# Nanobody mutations at the surface of a family I36 peptidase inhibitor

The target is a peptidase inhibitor family I36 protein from Streptomycetaceae: MTETTGNAPKDCPDGLVCFYEDPEYTKLVRAEKPVVGNCVTLSAFTSVFNHSKETITVFDSDKGCWGDEKTVNANSGVSKLSFKSYSYKVQDD

The starting binder is a nanobody (VHH): QVQLQESGGGLVQAGGSLRLSCAVSGIIASTYYTYWYRQAPGKQRELVAIILPDGFTIYADSAKGRFTISRDNTKNTVYLQMDNLKPEDTAVYYCNALDDNGEYWGQGTQVTVSS

Structure prediction before any mutation:
Amino acid sequence: MTETTGNAPKDCPDGLVCFYEDPEYTKLVRAEKPVVGNCVTLSAFTSVFNHSKETITVFDSDKGCWGDEKTVNANSGVSKLSFKSYSYKVQDD
Amino acid sequence: QVQLQESGGGLVQAGGSLRLSCAVSGIIASTYYTYWYRQAPGKQRELVAIILPDGFTIYADSAKGRFTISRDNTKNTVYLQMDNLKPEDTAVYYCNALDDNGEYWGQGTQVTVSS
Repeated sequence: MTETTGNAPKDCPDGLVCFYEDPEYTKLVRAEKPVVGNCVTLSAFTSVFNHSKETITVFDSDKGCWGDEKTVNANSGVSKLSFKSYSYKVQDD
Repeated sequence: QVQLQESGGGLVQAGGSLRLSCAVSGIIASTYYTYWYRQAPGKQRELVAIILPDGFTIYADSAKGRFTISRDNTKNTVYLQMDNLKPEDTAVYYCNALDDNGEYWGQGTQVTVSS
């Protein structure tokens, strides 16, 4: 349950959400501009930095955005998710 | 309507070089992110490199120092220059583009590095 603001990882440029296999923003597995829409499924990640202006939610399911979830606010990250995650989506307005 | 076409793969000896191309149509140059991924048999797809619309580049650790991503906006084509190739670089290489409307994939190009 560690959500941090401030120092984005060097491999997570402004505007992107960045997903890491290991805690503490280690071993980048995906970086992309978040787009409002469908659920995005990806390889397992255990940390995430949201360097975008969107709010996102990450999920422990690899079959859609459901199950245990964690909201990650704009310009913040979770250095160690309490569950291994496999999907995310941008929070709808 | 958006299409990505990879080319430039093939068989090369260890220590050699290849330049992969990703020709993009249906999206205006400089408006999309481009990723190179690779996937070897029996392994998960692995990020190799990213180039942002403004030209900023990001490399996975496995690619740093040996691979270079670049873009030619006049040809709407993204390149992956791969130098000092090793057998462990053998994989299908995919380009992937992302813009505000969605995510688009090429069909892949095989790179095989022999000793």

Residues are numbered sequentially along each chain, not by an antibody scheme. The site spans a target strand around Ala31 and neighbouring loops. Initially, binder Tyr35 hydrogen-bonds to the Ala31 backbone, while binder Tyr33, Leu47, Leu52 and Ile58 rest against a patch formed by target Asp11, Pro13, Leu16 and Leu28. All structures and outcomes here are computed predictions, and no binding has been measured. Each mutant is built on, and compared with, the current lead, the best design up to that point.

## CDR1 and CDR2 near target Pro13 and Leu16

The first mutant changes tyrosine 33 to phenylalanine, at a CDR1 position lying against target Leu16. It is predicted to be strongly beneficial and becomes the current lead. The pose shifts, and Phe33 reaches target Glu32 and Lys33 as well as Leu16. Binder Tyr35 now leans on target Arg30, and framework Tyr37 hydrogen-bonds to Arg30 and the Val29 backbone, although binder Leu52 leaves target Pro13. Removing the hydroxyl may let the ring settle without burying a polar group.

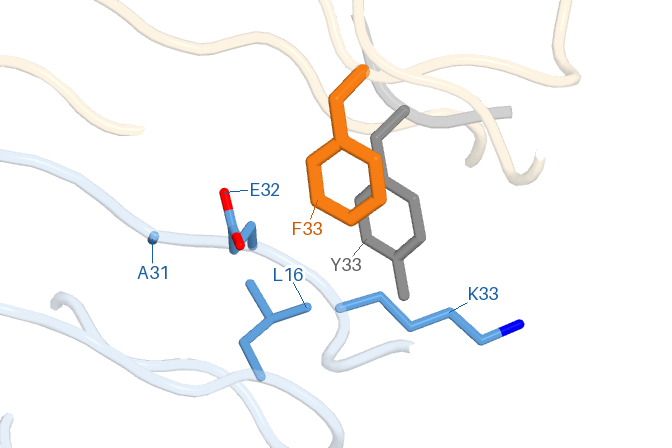
Tyrosine 33 to phenylalanine beside target Leu16, Ala31, Glu32 and Lys33, with the old side chain gray, the new one orange and target residues blue. Each close-up shows one of several predicted models, with close polar atoms joined by dashes; some don't hold up in repeat predictions, and the text doesn't count them.

In CDR2, phenylalanine 56 to arginine replaces a ring resting on target Pro13. The change is predicted to be neutral and is not retained. Arginine only grazes target Pro13 and Asp14, suggesting that the ring contributes little.

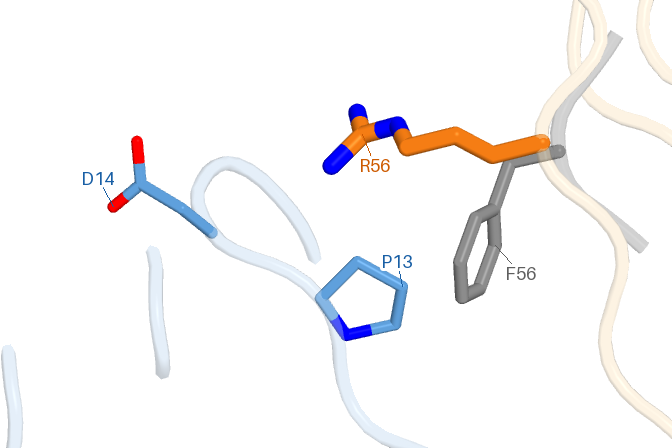
Phenylalanine 56 to arginine near target Pro13 and Asp14.

A double mutant combines phenylalanine 33 to tryptophan with isoleucine 50 to leucine. Phe33 contacts target Leu16, Glu32 and Lys33, while Ile50, in CDR2, covers target Ala31. The pair comes out far behind in the prediction, with no reliable binding pose. Either the larger ring or the altered branching could spoil the fit.

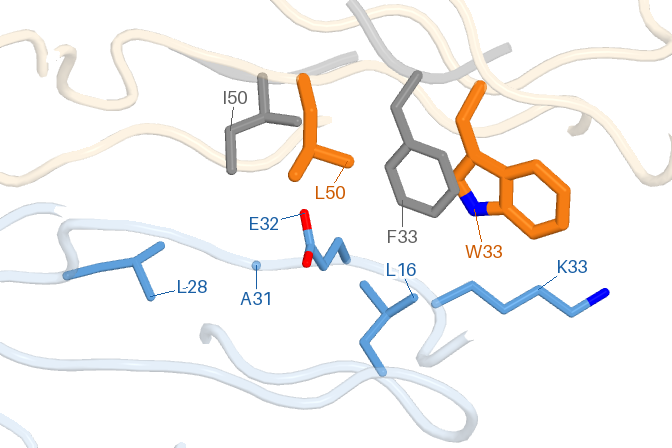
Phenylalanine 33 to tryptophan and isoleucine 50 to leucine, with target Leu16, Leu28, Ala31, Glu32 and Lys33.

## The target strand and adjacent Leu16

Leucine 98 to phenylalanine enlarges a CDR3 side chain that abuts target Glu32. This is predicted to weaken binding severely, and the complex cannot be modelled with confidence. There may be too little room for a rigid ring.

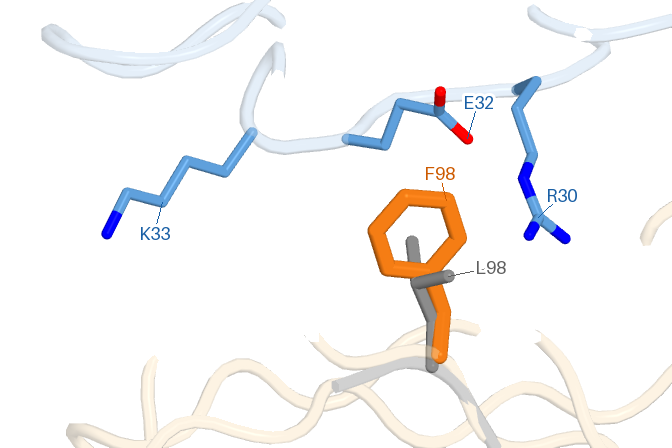
Leucine 98 to phenylalanine, overlaid on the lead's pose near target Arg30, Glu32 and Lys33.

Leucine 52 to serine alters a CDR2 residue that now touches target Leu16. The mutation is predicted to be highly deleterious, leaving the pose uncertain. A small polar side chain probably fails to shield the hydrophobic patch.

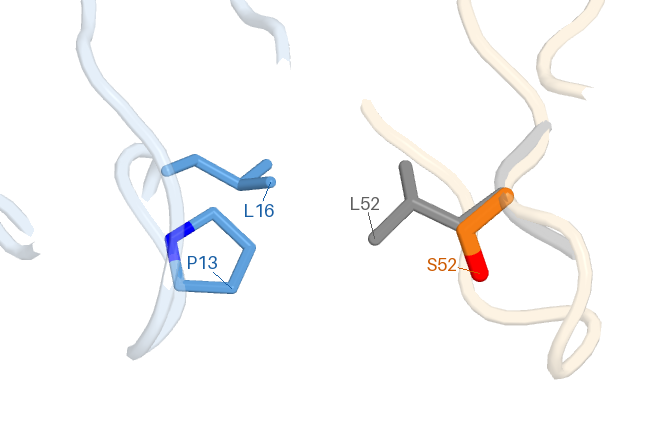
Leucine 52 to serine, overlaid on the lead's pose near target Pro13 and Leu16.

Binder Tyr35 lies against target Arg30 and hydrogen-bonds to the Ala31 backbone. Mutating tyrosine 35 to glutamate is predicted to weaken binding greatly, and no dependable pose emerges. Although glutamate could in principle pair with arginine, it presumably cannot replace a ring that both packs and positions a hydrogen-bonding hydroxyl.

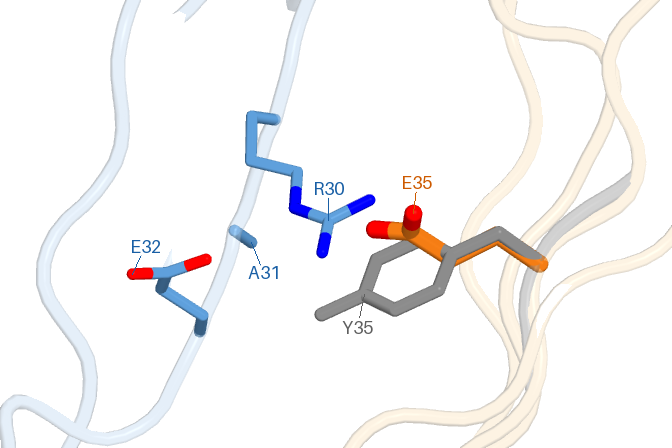
Tyrosine 35 to glutamate, overlaid on the lead's pose near target Arg30, Ala31 and Glu32.

Phenylalanine 33 to leucine puts an aliphatic group where the ring meets target Leu16, Glu32 and Lys33. In the prediction this mutant comes out well behind, without a trustworthy pose. Hydrophobicity alone seems insufficient, and the ring's flat shape and reach may matter.

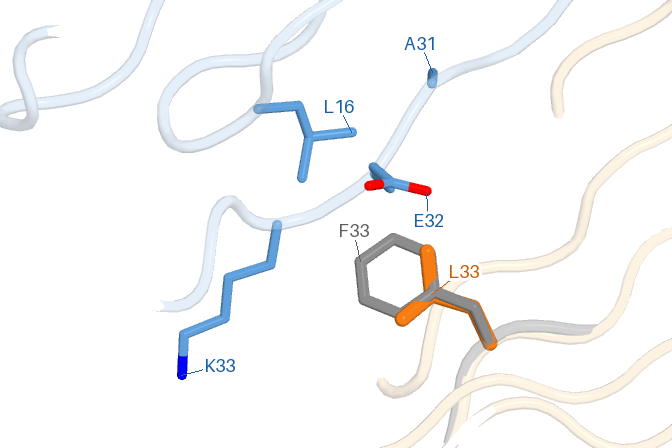
Phenylalanine 33 to leucine, overlaid on the lead's pose near target Leu16, Ala31, Glu32 and Lys33.

Leucine 98 to alanine trims the side chain next to target Glu32. It is predicted to strengthen binding, and the mutant takes over as the current lead. Ala98 merely brushes target Arg30, but binder Asp100 gains a salt bridge to target Lys33. Together with the phenylalanine result, this suggests that bulk at position 98 keeps CDR3 from settling.

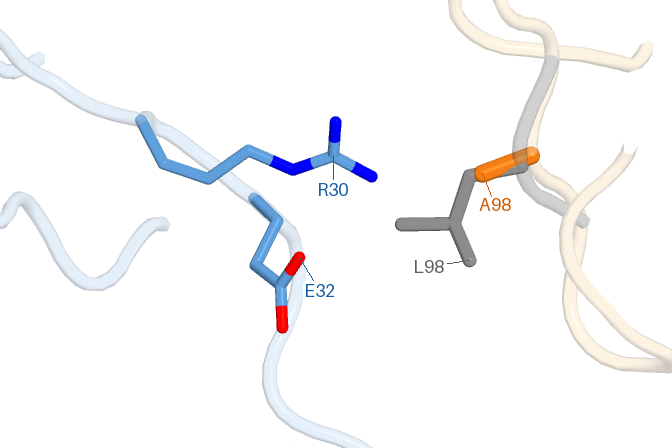
Leucine 98 to alanine near target Arg30 and Glu32.

Phenylalanine 33 to glutamate introduces a charge at a position now touching target Leu16 and Lys33. The effect is predicted to be strongly deleterious, with no convincing pose. Any attraction to the lysine probably cannot repay the loss of nonpolar packing.

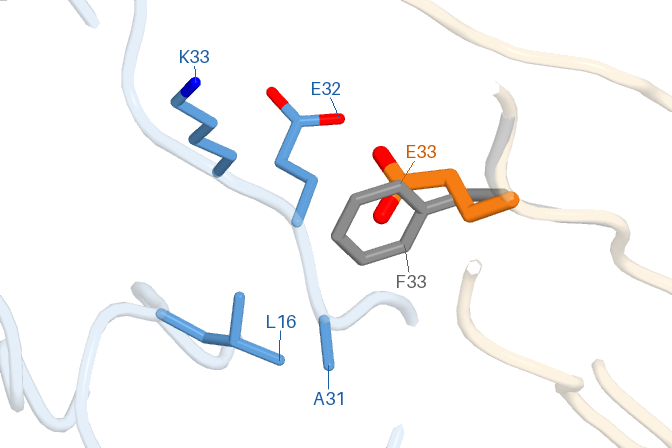
Phenylalanine 33 to glutamate, overlaid on the lead's pose near target Leu16, Ala31, Glu32 and Lys33.

Tyrosine 35 to tryptophan keeps an aromatic residue against target Arg30 and the Ala31 backbone. It comes out far behind in the prediction, and its placement on the target is unresolved. The indole is wider and lacks the hydroxyl, so tyrosine's particular geometry appears important.

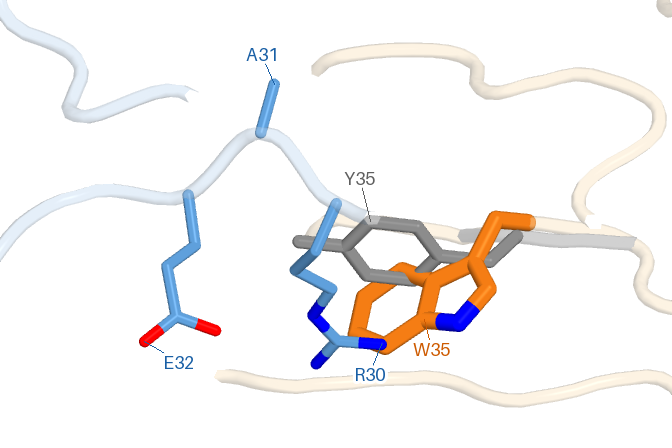
Tyrosine 35 to tryptophan, overlaid on the lead's pose near target Arg30, Ala31 and Glu32.

## CDR2 and the contact with target Lys33

Phenylalanine 56 to leucine is paired with aspartate 100 to glutamate, altering the contact with target Pro13 and the salt bridge to target Lys33. The combination is predicted to be neutral, so the current lead stands. Leu56 still rests on Pro13, whereas Glu100 finds no stable partner. The salt bridge thus looks dispensable, unless the leucine compensates for it.

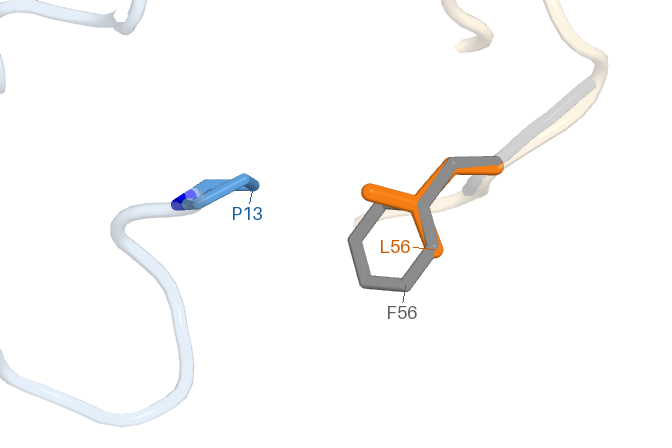
Phenylalanine 56 to leucine beside target Pro13.

Aspartate 100 to lysine reverses the charge facing target Lys33. Binding is predicted to weaken sharply, and the model yields no secure pose. Repulsion between the lysines is a likelier cause than loss of the salt bridge alone, which the preceding mutant tolerates.

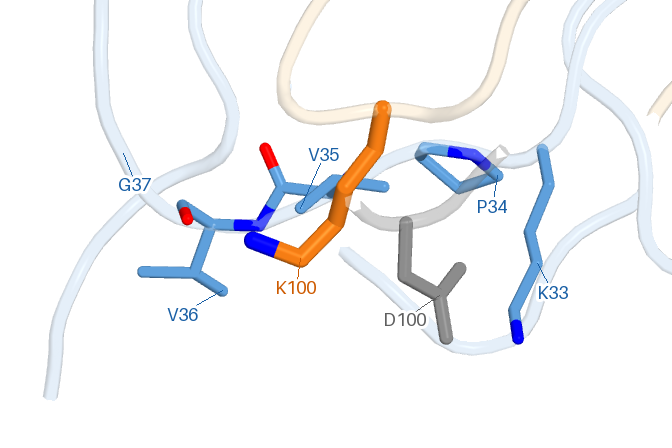
Aspartate 100 to lysine, overlaid on the lead's pose near target Lys33, Pro34 and Val35.

Another mutant joins leucine 52 to isoleucine with aspartate 100 to serine. Leu52 by now only skims target Leu16, and Asp100 pairs with target Lys33. These mutations are predicted to be deleterious, and neither new residue holds a steady target contact. The cost may reflect altered branching, lost negative charge or both.

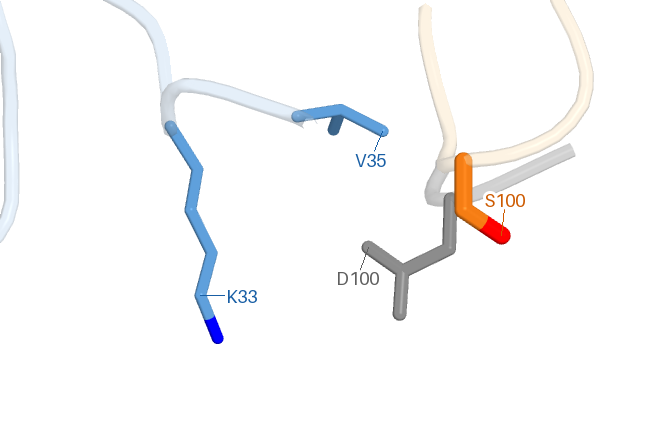
Aspartate 100 to serine near target Lys33 and Val35.

Isoleucine 50 to methionine lengthens the side chain over target Ala31. The mutant comes out behind in the prediction. Met50 keeps that contact and binder Leu52 regains target Pro13, so the contacts do not explain the decline. Methionine's greater flexibility is one possibility.

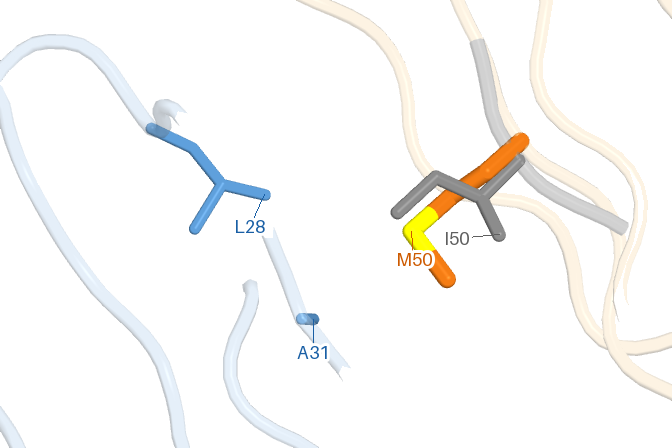
Isoleucine 50 to methionine near target Leu28 and Ala31.

## Around target Arg30 and Leu16

Tyrosine 35 to lysine accompanies asparagine 96 to leucine. Tyr35 engages target Arg30 and the Ala31 backbone, and Asn96, in CDR3, hydrogen-bonds to the same arginine. Together the mutations are predicted to be severely deleterious, giving no credible pose. Both hydrogen-bonding groups are replaced and a positive charge is placed near Arg30, but the individual effects cannot be separated.

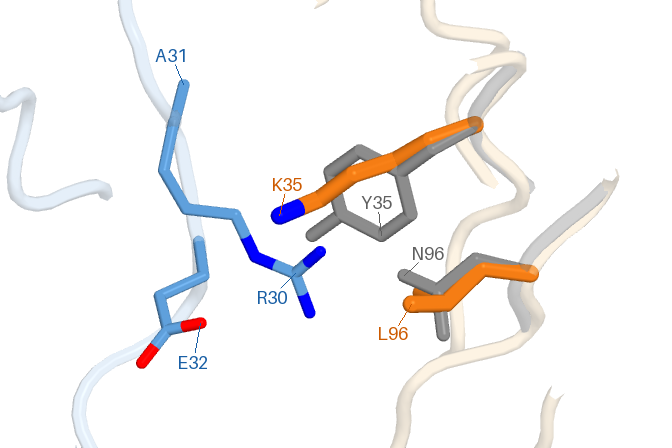
Tyrosine 35 to lysine and asparagine 96 to leucine, overlaid on the lead's pose near target Arg30, Ala31 and Glu32.

Phenylalanine 56 to tyrosine is combined with glutamate 103 to tyrosine. The former sits on target Pro13, and the latter, in CDR3, forms a salt bridge with target Arg30. This mutant comes out ahead in the prediction, and both mutations pass into the current lead. Tyr56 stays on Pro13, while Tyr103 lies against target Arg30, Glu32 and Val40 and hydrogen-bonds to Glu32. That broader contact plausibly outweighs the lost salt bridge, although neither mutation is tested alone.

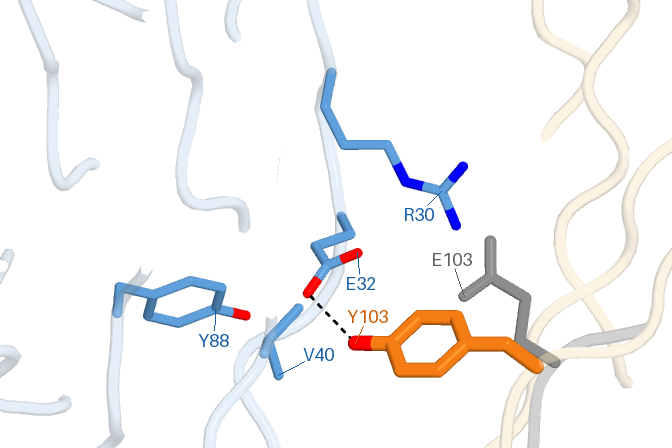
Glutamate 103 to tyrosine among target Arg30, Glu32, Val40 and Tyr88.

Tyrosine 103 to tryptophan enlarges the ring held among target Arg30, Glu32 and Val40. It is predicted to weaken binding drastically, and the pose becomes unreliable. The indole may be too bulky, and it lacks the hydroxyl available for bonding to Glu32.

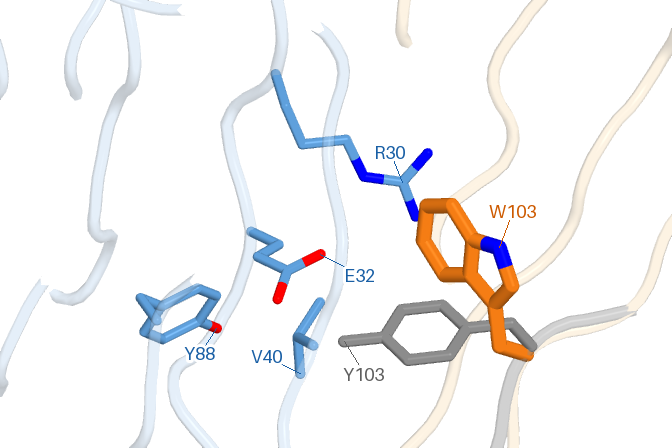
Tyrosine 103 to tryptophan, overlaid on the lead's pose near target Arg30, Glu32, Val40 and Tyr88.

Phenylalanine 33 to aspartate places a short acid between target Leu16 and Lys33. The prediction puts this mutant far behind, with no well-defined pose. As with glutamate, a carboxylate seems a poor substitute for the nonpolar ring.

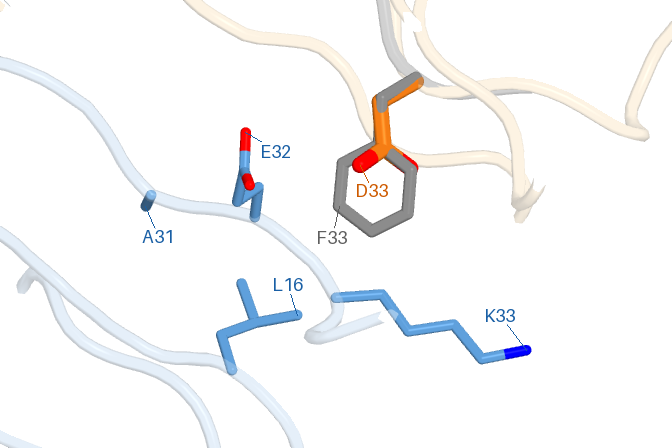
Phenylalanine 33 to aspartate, overlaid on the lead's pose near target Leu16, Ala31, Glu32 and Lys33.

Tyrosine 35 to methionine is made alongside leucine 52 to serine, changing the contacts with target Arg30 and Ala31 and the light touch on target Leu16. The pair is predicted to be highly deleterious. The pose shifts, with Met35 just reaching Leu16 and Ala31 and Ser52 making no lasting contact. Binder Phe33 moves from target Leu16 and Lys33 to Pro13, binder Tyr37 trades the backbone of target Val29 for that of Ala31, and binder Gln44 meets target Leu42. Losing Tyr35 may let the nanobody slide along the strand, but Ser52 is also predicted to be deleterious alone in an earlier lead.

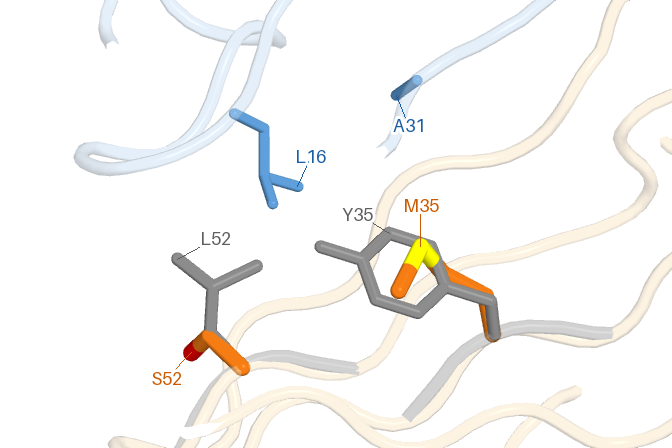
Tyrosine 35 to methionine and leucine 52 to serine near target Leu16 and Ala31, with the old binder overlaid on the new pose.

## What the target asks of a binder

The best design overall carries Phe33, Tyr56, Ala98 and Tyr103. It has a confidently modelled interface and comes out far ahead of the starting nanobody in the prediction.

Its sequence is: QVQLQESGGGLVQAGGSLRLSCAVSGIIASTYFTYWYRQAPGKQRELVAIILPDGYTIYADSAKGRFTISRDNTKNTVYLQMDNLKPEDTAVYYCNAADDNGYYWGQGTQVTVSS

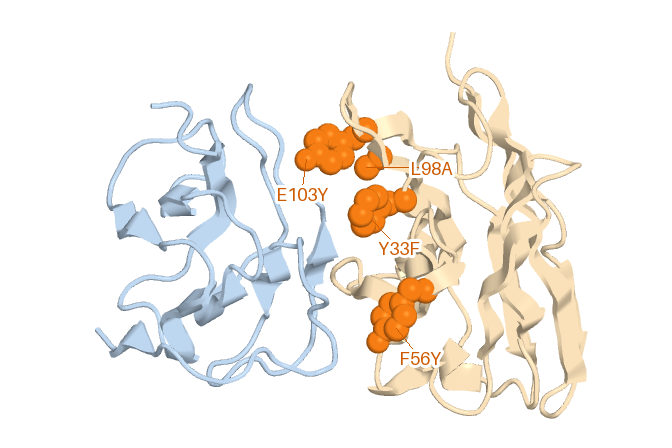
The final complex, with the target pale blue, the binder pale orange and side chains differing from the start as orange spheres.

The predictions favor precisely sized aromatic residues along the target strand: Phe33 against target Leu16 and Lys33, Tyr35 against Arg30 and the Ala31 backbone, and Tyr103 among Arg30, Glu32 and Val40. Binder Tyr37 and Asn96 add hydrogen bonds to target Arg30, with Tyr37 also bonding to the Val29 backbone. Binder Leu47 covers target Leu28 and Val29, and binder Ile58 covers Asp11 and Pro13, although positions 37, 47 and 58 are never varied.

Elsewhere in the binder, the predictions favor isoleucine at 50, leucine at 52, a small residue at 98 and an acid at 100, while position 56 tolerates varied chemistry. They disfavor leucine or acids at 33, every tested replacement of Tyr35, serine at 52, bulk at 98, tryptophan at 103, and a positive charge at 100 facing target Lys33.